Side-chain swaps in a minibinder for UDP-N-acetylbacillosamine N-acetyltransferase

The surface this binder covers is a patch of loops near the N-terminal end of the target sequence, where aromatic and branched hydrophobic side chains lie among polar groups and exposed backbone. The target is UDP-N-acetylbacillosamine N-acetyltransferase from Bacteroidota, and the sequence used may be a single domain of it.

Target sequence: MEKSLLLYGKGGHSVVLQDCAKRLGYSVVGFFDEQHPYVPTYLSTIPLLIAIGAPSIRKRVAEHCYAHSFMSLIHPSATVAENVEIGEGSVVLAGAVIQPGAKIGKHVIINANVTIDHDAIVKDYVTTYPGVYIGAGATVEDGVLIHSNAVIMRRVSIASFAEIEPASVLKA

Starting binder, 84 residues: SNGGNGSSPSPEFKRLMKEFKKVRADLERKIVAKIASGEGEVPDIKAEFAELKALFAALDAIDGDAVAPYRMALVYLQEDIDAL

This is the structural model for those sequences.
Amino acid sequence: MEKSLLLYGKGGHSVVLQDCAKRLGYSVVGFFDEQHPYVPTYLSTIPLLIAIGAPSIRKRVAEHCYAHSFMSLIHPSATVAENVEIGEGSVVLAGAVIQPGAKIGKHVIINANVTIDHDAIVKDYVTTYPGVYIGAGATVEDGVLIHSNAVIMRRVSIASFAEIEPASVLKA
Amino acid sequence: SNGGNGSSPSPEFKRLMKEFKKVRADLERKIVAKIASGEGEVPDIKAEFAELKALFAALDAIDGDAVAPYRMALVYLQEDIDAL
């Protein structure tokens, strides 16, 4: 009955995820980082969550950590519409809103107060910083990094691994 | 090479590996419970870890390559136990 997880990373994002996990009744029972490298046989029945913001690094870590299952976390204050599928390893942080029809891939970071509007597609390894708006029917391809308070207008498509400047507005 | 044996573990190795896996699963469960909720007794955890290390040593003496993947896991478990 123990709700437990492992974290990869001990930086600032890890602190945020630890707080989220605690609010959900999870205990962090171990960690990996560069000074405590991944060991596939260590606590291998405990799910892992990658606490690294950079999309390309998080992707490489996820691929390297082949022996552990990944979990997702949804902050209690987030509002996620019914039937929204959220892929393994993804996190939805405080005050985030995910509207009906949206699709969230694997290992995505939906940060504090981010809004994912209806029918938007956010693919694997995307990082959003706080306050980002992703408009209805927009497609954010894998590995995109969207800095704080950027606005992605409806039906905009963003190519893989692009980096979107803070407070910018992208229009179709 | 050791004629033909590298493809088929001995009955003794299979028996020890089964026990090793059983003890490891039980020990990991106890360590996780102790970290997460404080449940369990540190001396009991230490005694079971000593048993696990003895099983590992016996397996290592038979076929170290086959158990090499567990070597660092035991190091990490030792660190967890030391922190209790």

The starting design met the target with two helices. Helix 1 lay against target residues Glu2, Val29, Thr41, Leu43 and Ile46, while helix 3 covered Phe32 and the loop from His36 to Tyr42. All structures and outcomes here were computed, and none has been checked by experiment.

The first variant carried Tyr70→Asp in helix 3, where the tyrosine rested against the target's Thr41. It ranked far worse than the starting design. No reliable placement on the target emerged, perhaps because a short, charged side chain cannot supply the broad packing surface of a ring.

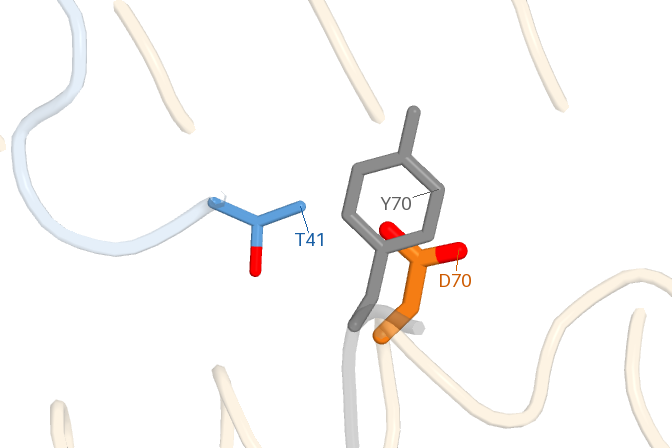
Tyr70→Asp overlaid near the target's Thr41, with the old side chain in gray, the new one in orange and the target residue in blue. In every panel, a dashed line is a polar contact in that particular model; the text goes by what most predictions agree on, which may be fewer bonds.

Glu28→Lys reversed the charge of a helix 1 residue that leaned on the target's Leu43. The modelled interface deteriorated sharply relative to the start. The binder's position became uncertain, which suggests that the loop around Leu43 suits a carboxylate better than an amine here.

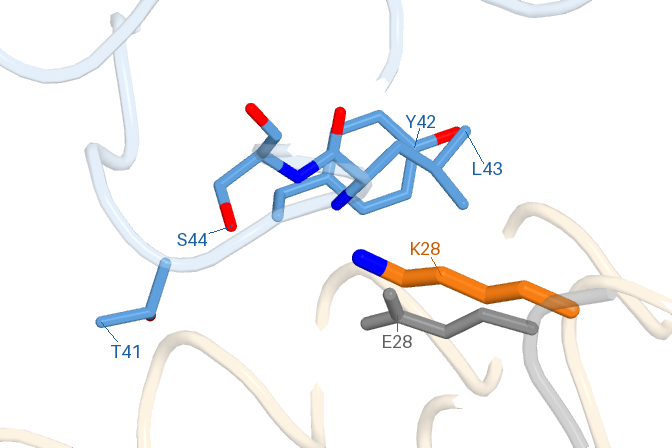
Glu28→Lys overlaid beside target residues Thr41, Tyr42, Leu43 and Ser44.

Back on helix 3, Tyr76→Thr replaced a ring that nestled among the target's Phe32, His36, Val39 and Tyr42 and hydrogen-bonded to the backbone of Pro37. This variant ranked far below the start. It had no dependable pose, and threonine is probably too short to fill that space or reach that backbone.

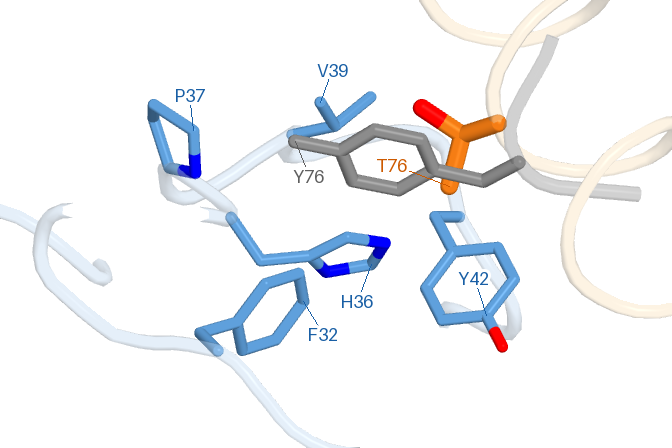
Tyr76→Thr overlaid among target residues Phe32, His36, Pro37, Val39 and Tyr42.

Tyr76→Ala exchanged the same ring, with the same neighbours, for a methyl group. The ranking was again far worse, so the starting design stayed in place. The prediction could not settle on a binding arrangement, plausibly because alanine offers neither the ring's bulk nor its hydroxyl.

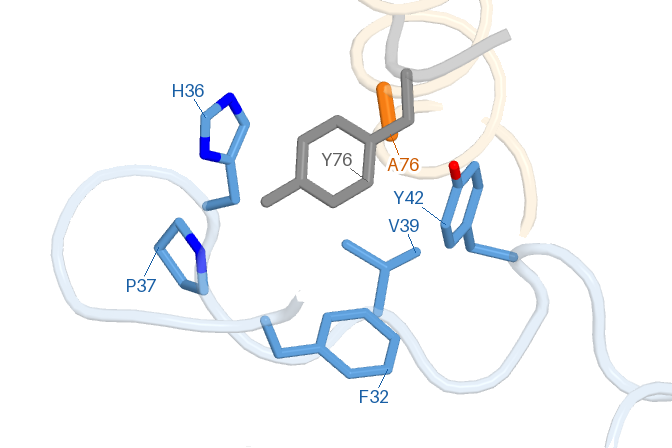
Tyr76→Ala with the target's Phe32, His36, Pro37, Val39 and Tyr42.

Next came Arg24→Lys in helix 1, where arginine hydrogen-bonded to the backbone of the target's Thr41. The modelled interface improved greatly, and this became the best design so far. Lysine kept both the positive charge and the bond to Thr41, so those contacts do not explain the gain. Its smaller tip may fit more easily beside the loop, where the binder's Glu28 now also hydrogen-bonded to the backbone of the target's Leu43.

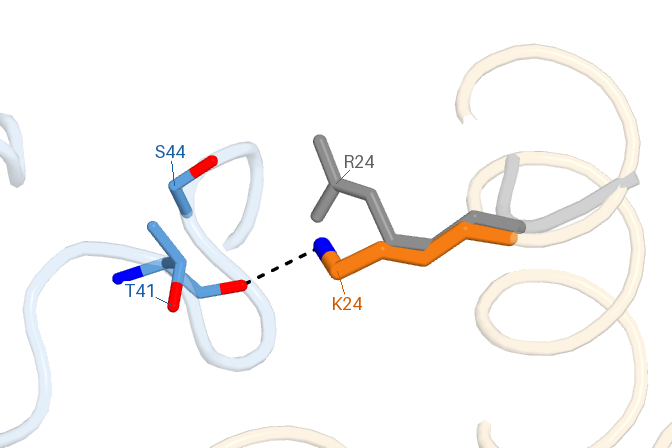
Arg24→Lys next to target residues Thr41 and Ser44.

With Lys24 carried forward, Tyr76→Thr was tried again, replacing the ring that lay among the target's Phe32, His36, Val39 and Tyr42. It ranked far worse than the best design so far. Once more there was no trustworthy pose, so whatever Lys24 contributed apparently could not make up for the tyrosine.

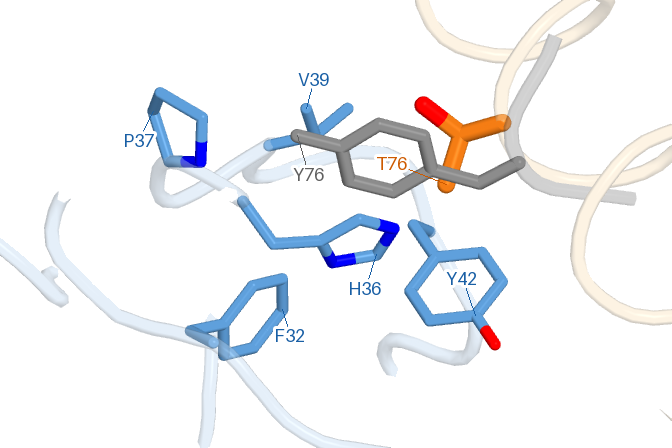
Tyr76→Thr in the Lys24 design, overlaid near the target's Phe32, His36, Pro37, Val39 and Tyr42.

Glu28→Met put an uncharged, flexible chain in place of the glutamate that touched the target's Leu43 and bonded to its backbone. A large deterioration of the modelled interface followed. The binder adopted a different pose, with Met28 against the target's Ile57. Methionine has roughly glutamate's reach but cannot make the same hydrogen bond, which may have helped hold the original arrangement.

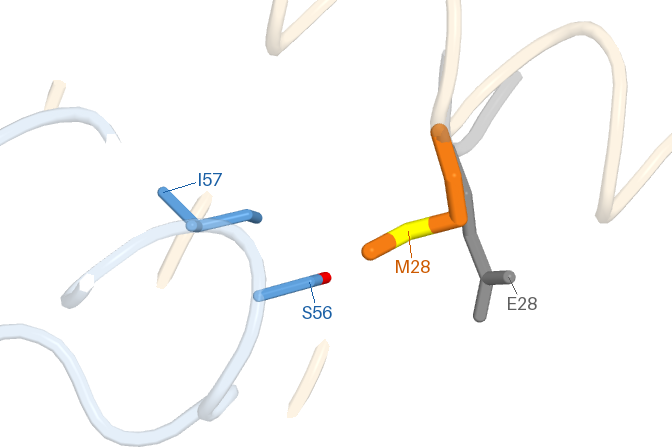
Glu28→Met with the two binders overlaid, showing target residues Ser56 and Ile57.

Farther along helix 1, Ser37→His enlarged a residue that only grazed the target's Glu2. The ranking was essentially unchanged, and the swap was not kept. Histidine pressed against Glu2 and hydrogen-bonded to it, but the binder's Ala36 lost its own contact with that residue. The gain and the loss may have cancelled.

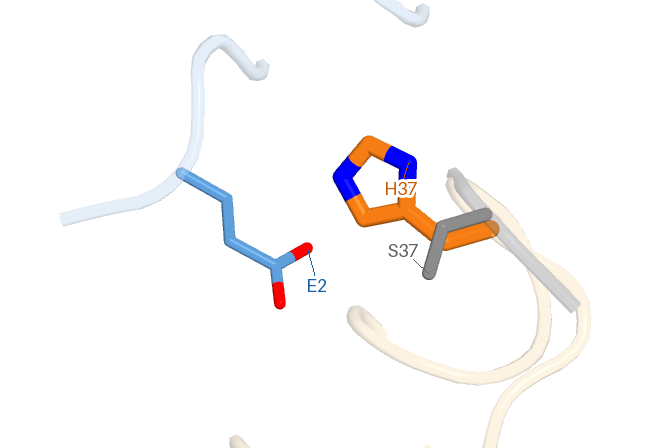
Ser37→His beside the target's Glu2.

Glu28→Ala shortened the side chain that met the target's Leu43 through packing and a backbone hydrogen bond. Compared with the Lys24 design, it ranked far worse. The binder could not be placed with confidence, likely because alanine gives up the hydrogen bond along with most of the packing surface.

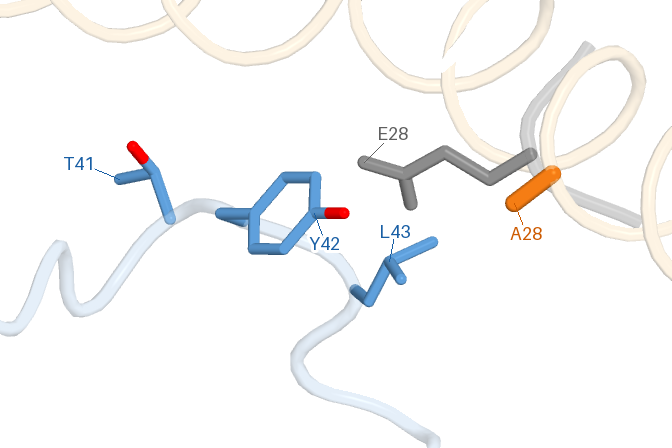
Glu28→Ala overlaid near target residues Thr41, Tyr42 and Leu43.

Glu28→Phe set an aromatic ring at that same contact with the target's Leu43. Here too the modelled interface deteriorated heavily, and Glu28 stayed. No well-defined complex was predicted. Since lysine, methionine, alanine and phenylalanine had all fared badly, the likeliest common cause was loss of the carboxylate, with its negative charge and its ability to accept hydrogen bonds.

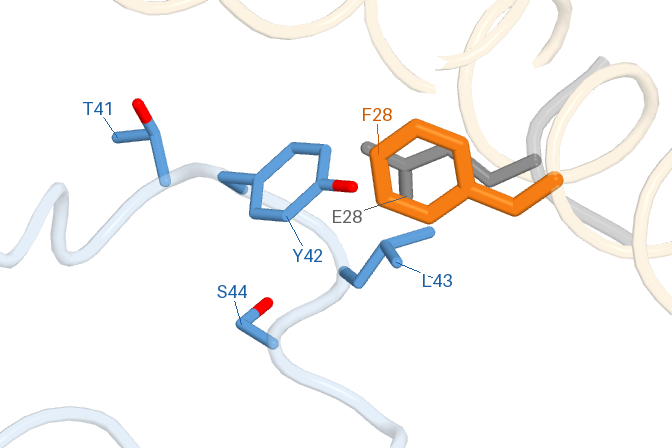
Glu28→Phe overlaid alongside the target's Thr41, Tyr42, Leu43 and Ser44.

On helix 2, Glu48→Thr changed a residue that had no lasting contact with the target. The variant ranked better and became the best design so far, now carrying Arg24→Lys/Glu48→Thr. Threonine made no consistent contact either, leaving the gain unexplained by the interface. An indirect effect on the binder's charge or helix packing is possible.

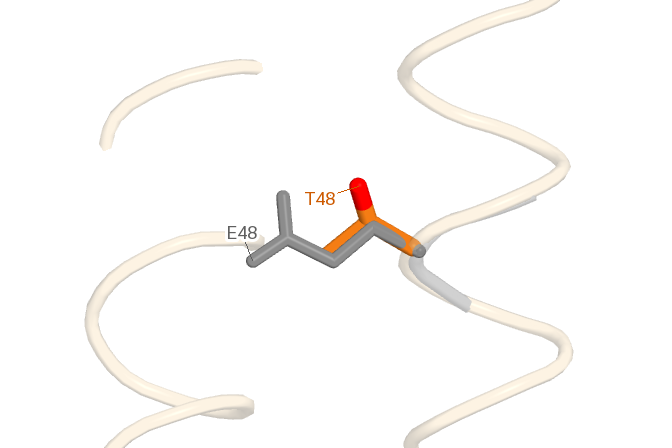
Glu48→Thr, with no target residue near enough to draw.

Asp60→Glu, also on helix 2, lengthened another acidic residue that did not regularly touch the target. The modelled interface held about level, and Asp60 was retained. Glutamate likewise stayed clear of the target, and an extra methylene with the same charge probably altered little.

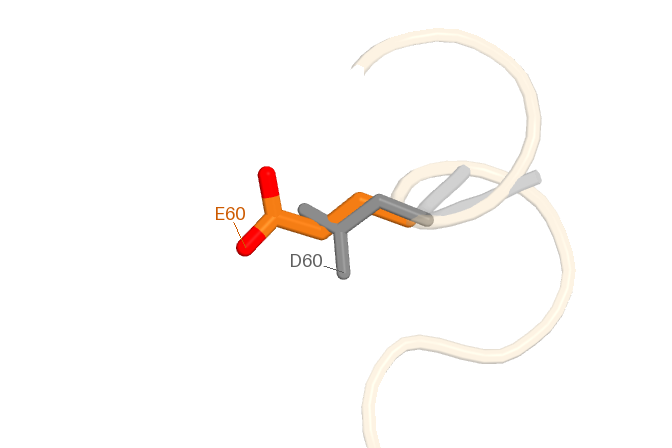
Asp60→Glu, shown without target residues because none lies close by.

In helix 3, Asp80→Ala replaced a carboxylate that sat against the target's Tyr42 and hydrogen-bonded to it. The modelled interface improved, and Ala80 joined Lys24 and Thr48 in the best design so far. Alanine only brushed Tyr42, so the gain came despite reduced contact. It favors helices more than aspartate does and avoids the cost of partly burying a charge, either of which might have outweighed the lost bond.

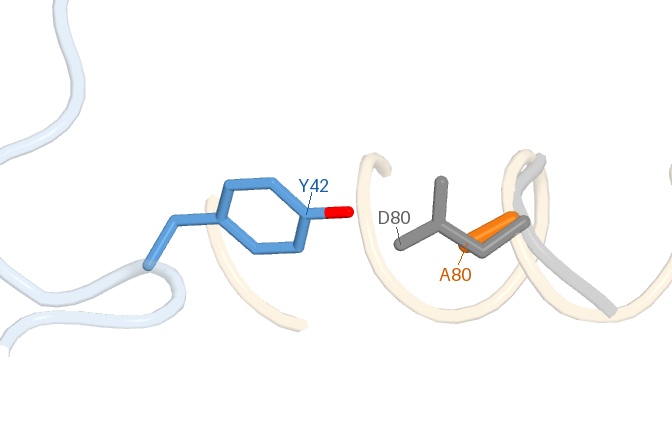
Asp80→Ala next to the target's Tyr42.

Met72→Arg brought a positive charge to a helix 3 position resting on the target's Val39. It ranked about the same as the best design so far and was not carried forward. Arginine still lay against Val39, presumably using the hydrocarbon part of its chain much as methionine had.

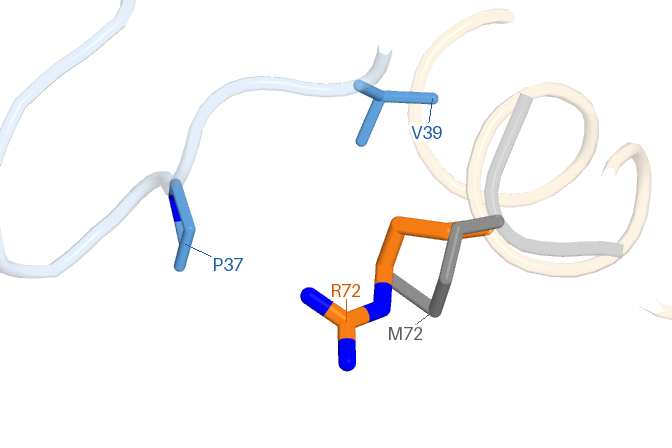
Met72→Arg with target residues Pro37 and Val39.

Leu84→Met altered the binder's C-terminal loop residue, which had no persistent partner on the target. The ranking hardly moved, so leucine stayed. Methionine found no steady partner either. Elsewhere, the backbone of the binder's Ala36 gained a hydrogen bond to the target's Ser27, with no evident benefit.

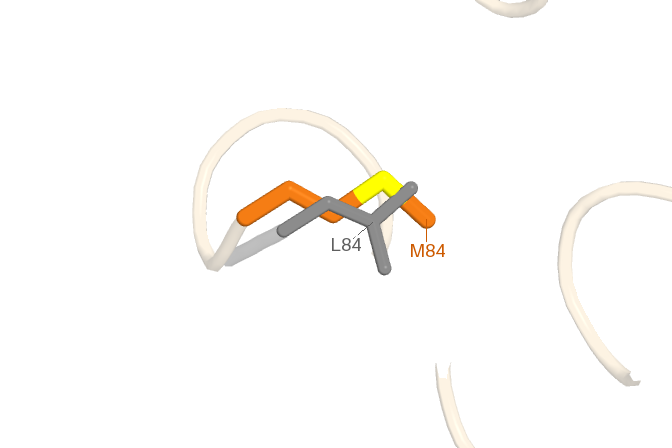
Leu84→Met, with no target residue within drawing range.

The best design overall carried Arg24→Lys/Glu48→Thr/Asp80→Ala. It ranked far better than the start, and its interface was predicted with confidence.

Final binder: SNGGNGSSPSPEFKRLMKEFKKVKADLERKIVAKIASGEGEVPDIKATFAELKALFAALDAIDGDAVAPYRMALVYLQEAIDAL

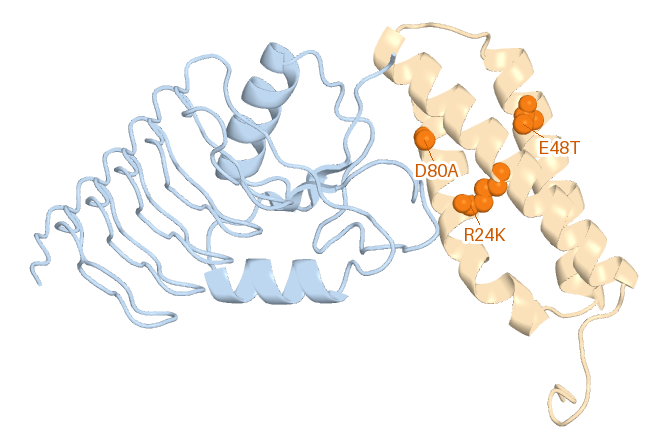
The whole final complex, with the target in pale blue, the binder in pale orange and the side chains changed by Arg24→Lys/Glu48→Thr/Asp80→Ala as orange spheres.

Against this target, the predictions favor a binder that combines close packing with hydrogen bonds to the loop backbone. On helix 3, that means a large aromatic residue, Tyr76, reaching among the target's Phe32, His36, Val39 and Tyr42 to the backbone of Pro37, along with Tyr70 against the target's Thr41. On helix 1, they favor glutamate at 28 for the backbone of the target's Leu43, and lysine over arginine at 24 for that of Thr41. The binder's Val32, Ile35, Ala36, Ala73 and Leu77 add nonpolar packing, and Glu79 and the backbone of Pro69 add hydrogen bonds, though none of these was varied.

The predictions also prefer alanine to aspartate at binder position 80 and threonine to glutamate at 48, while either methionine or arginine serves at 72. The changes to avoid, by these rankings, are shrinking Tyr76, putting aspartate in place of Tyr70 and giving up the carboxylate of Glu28.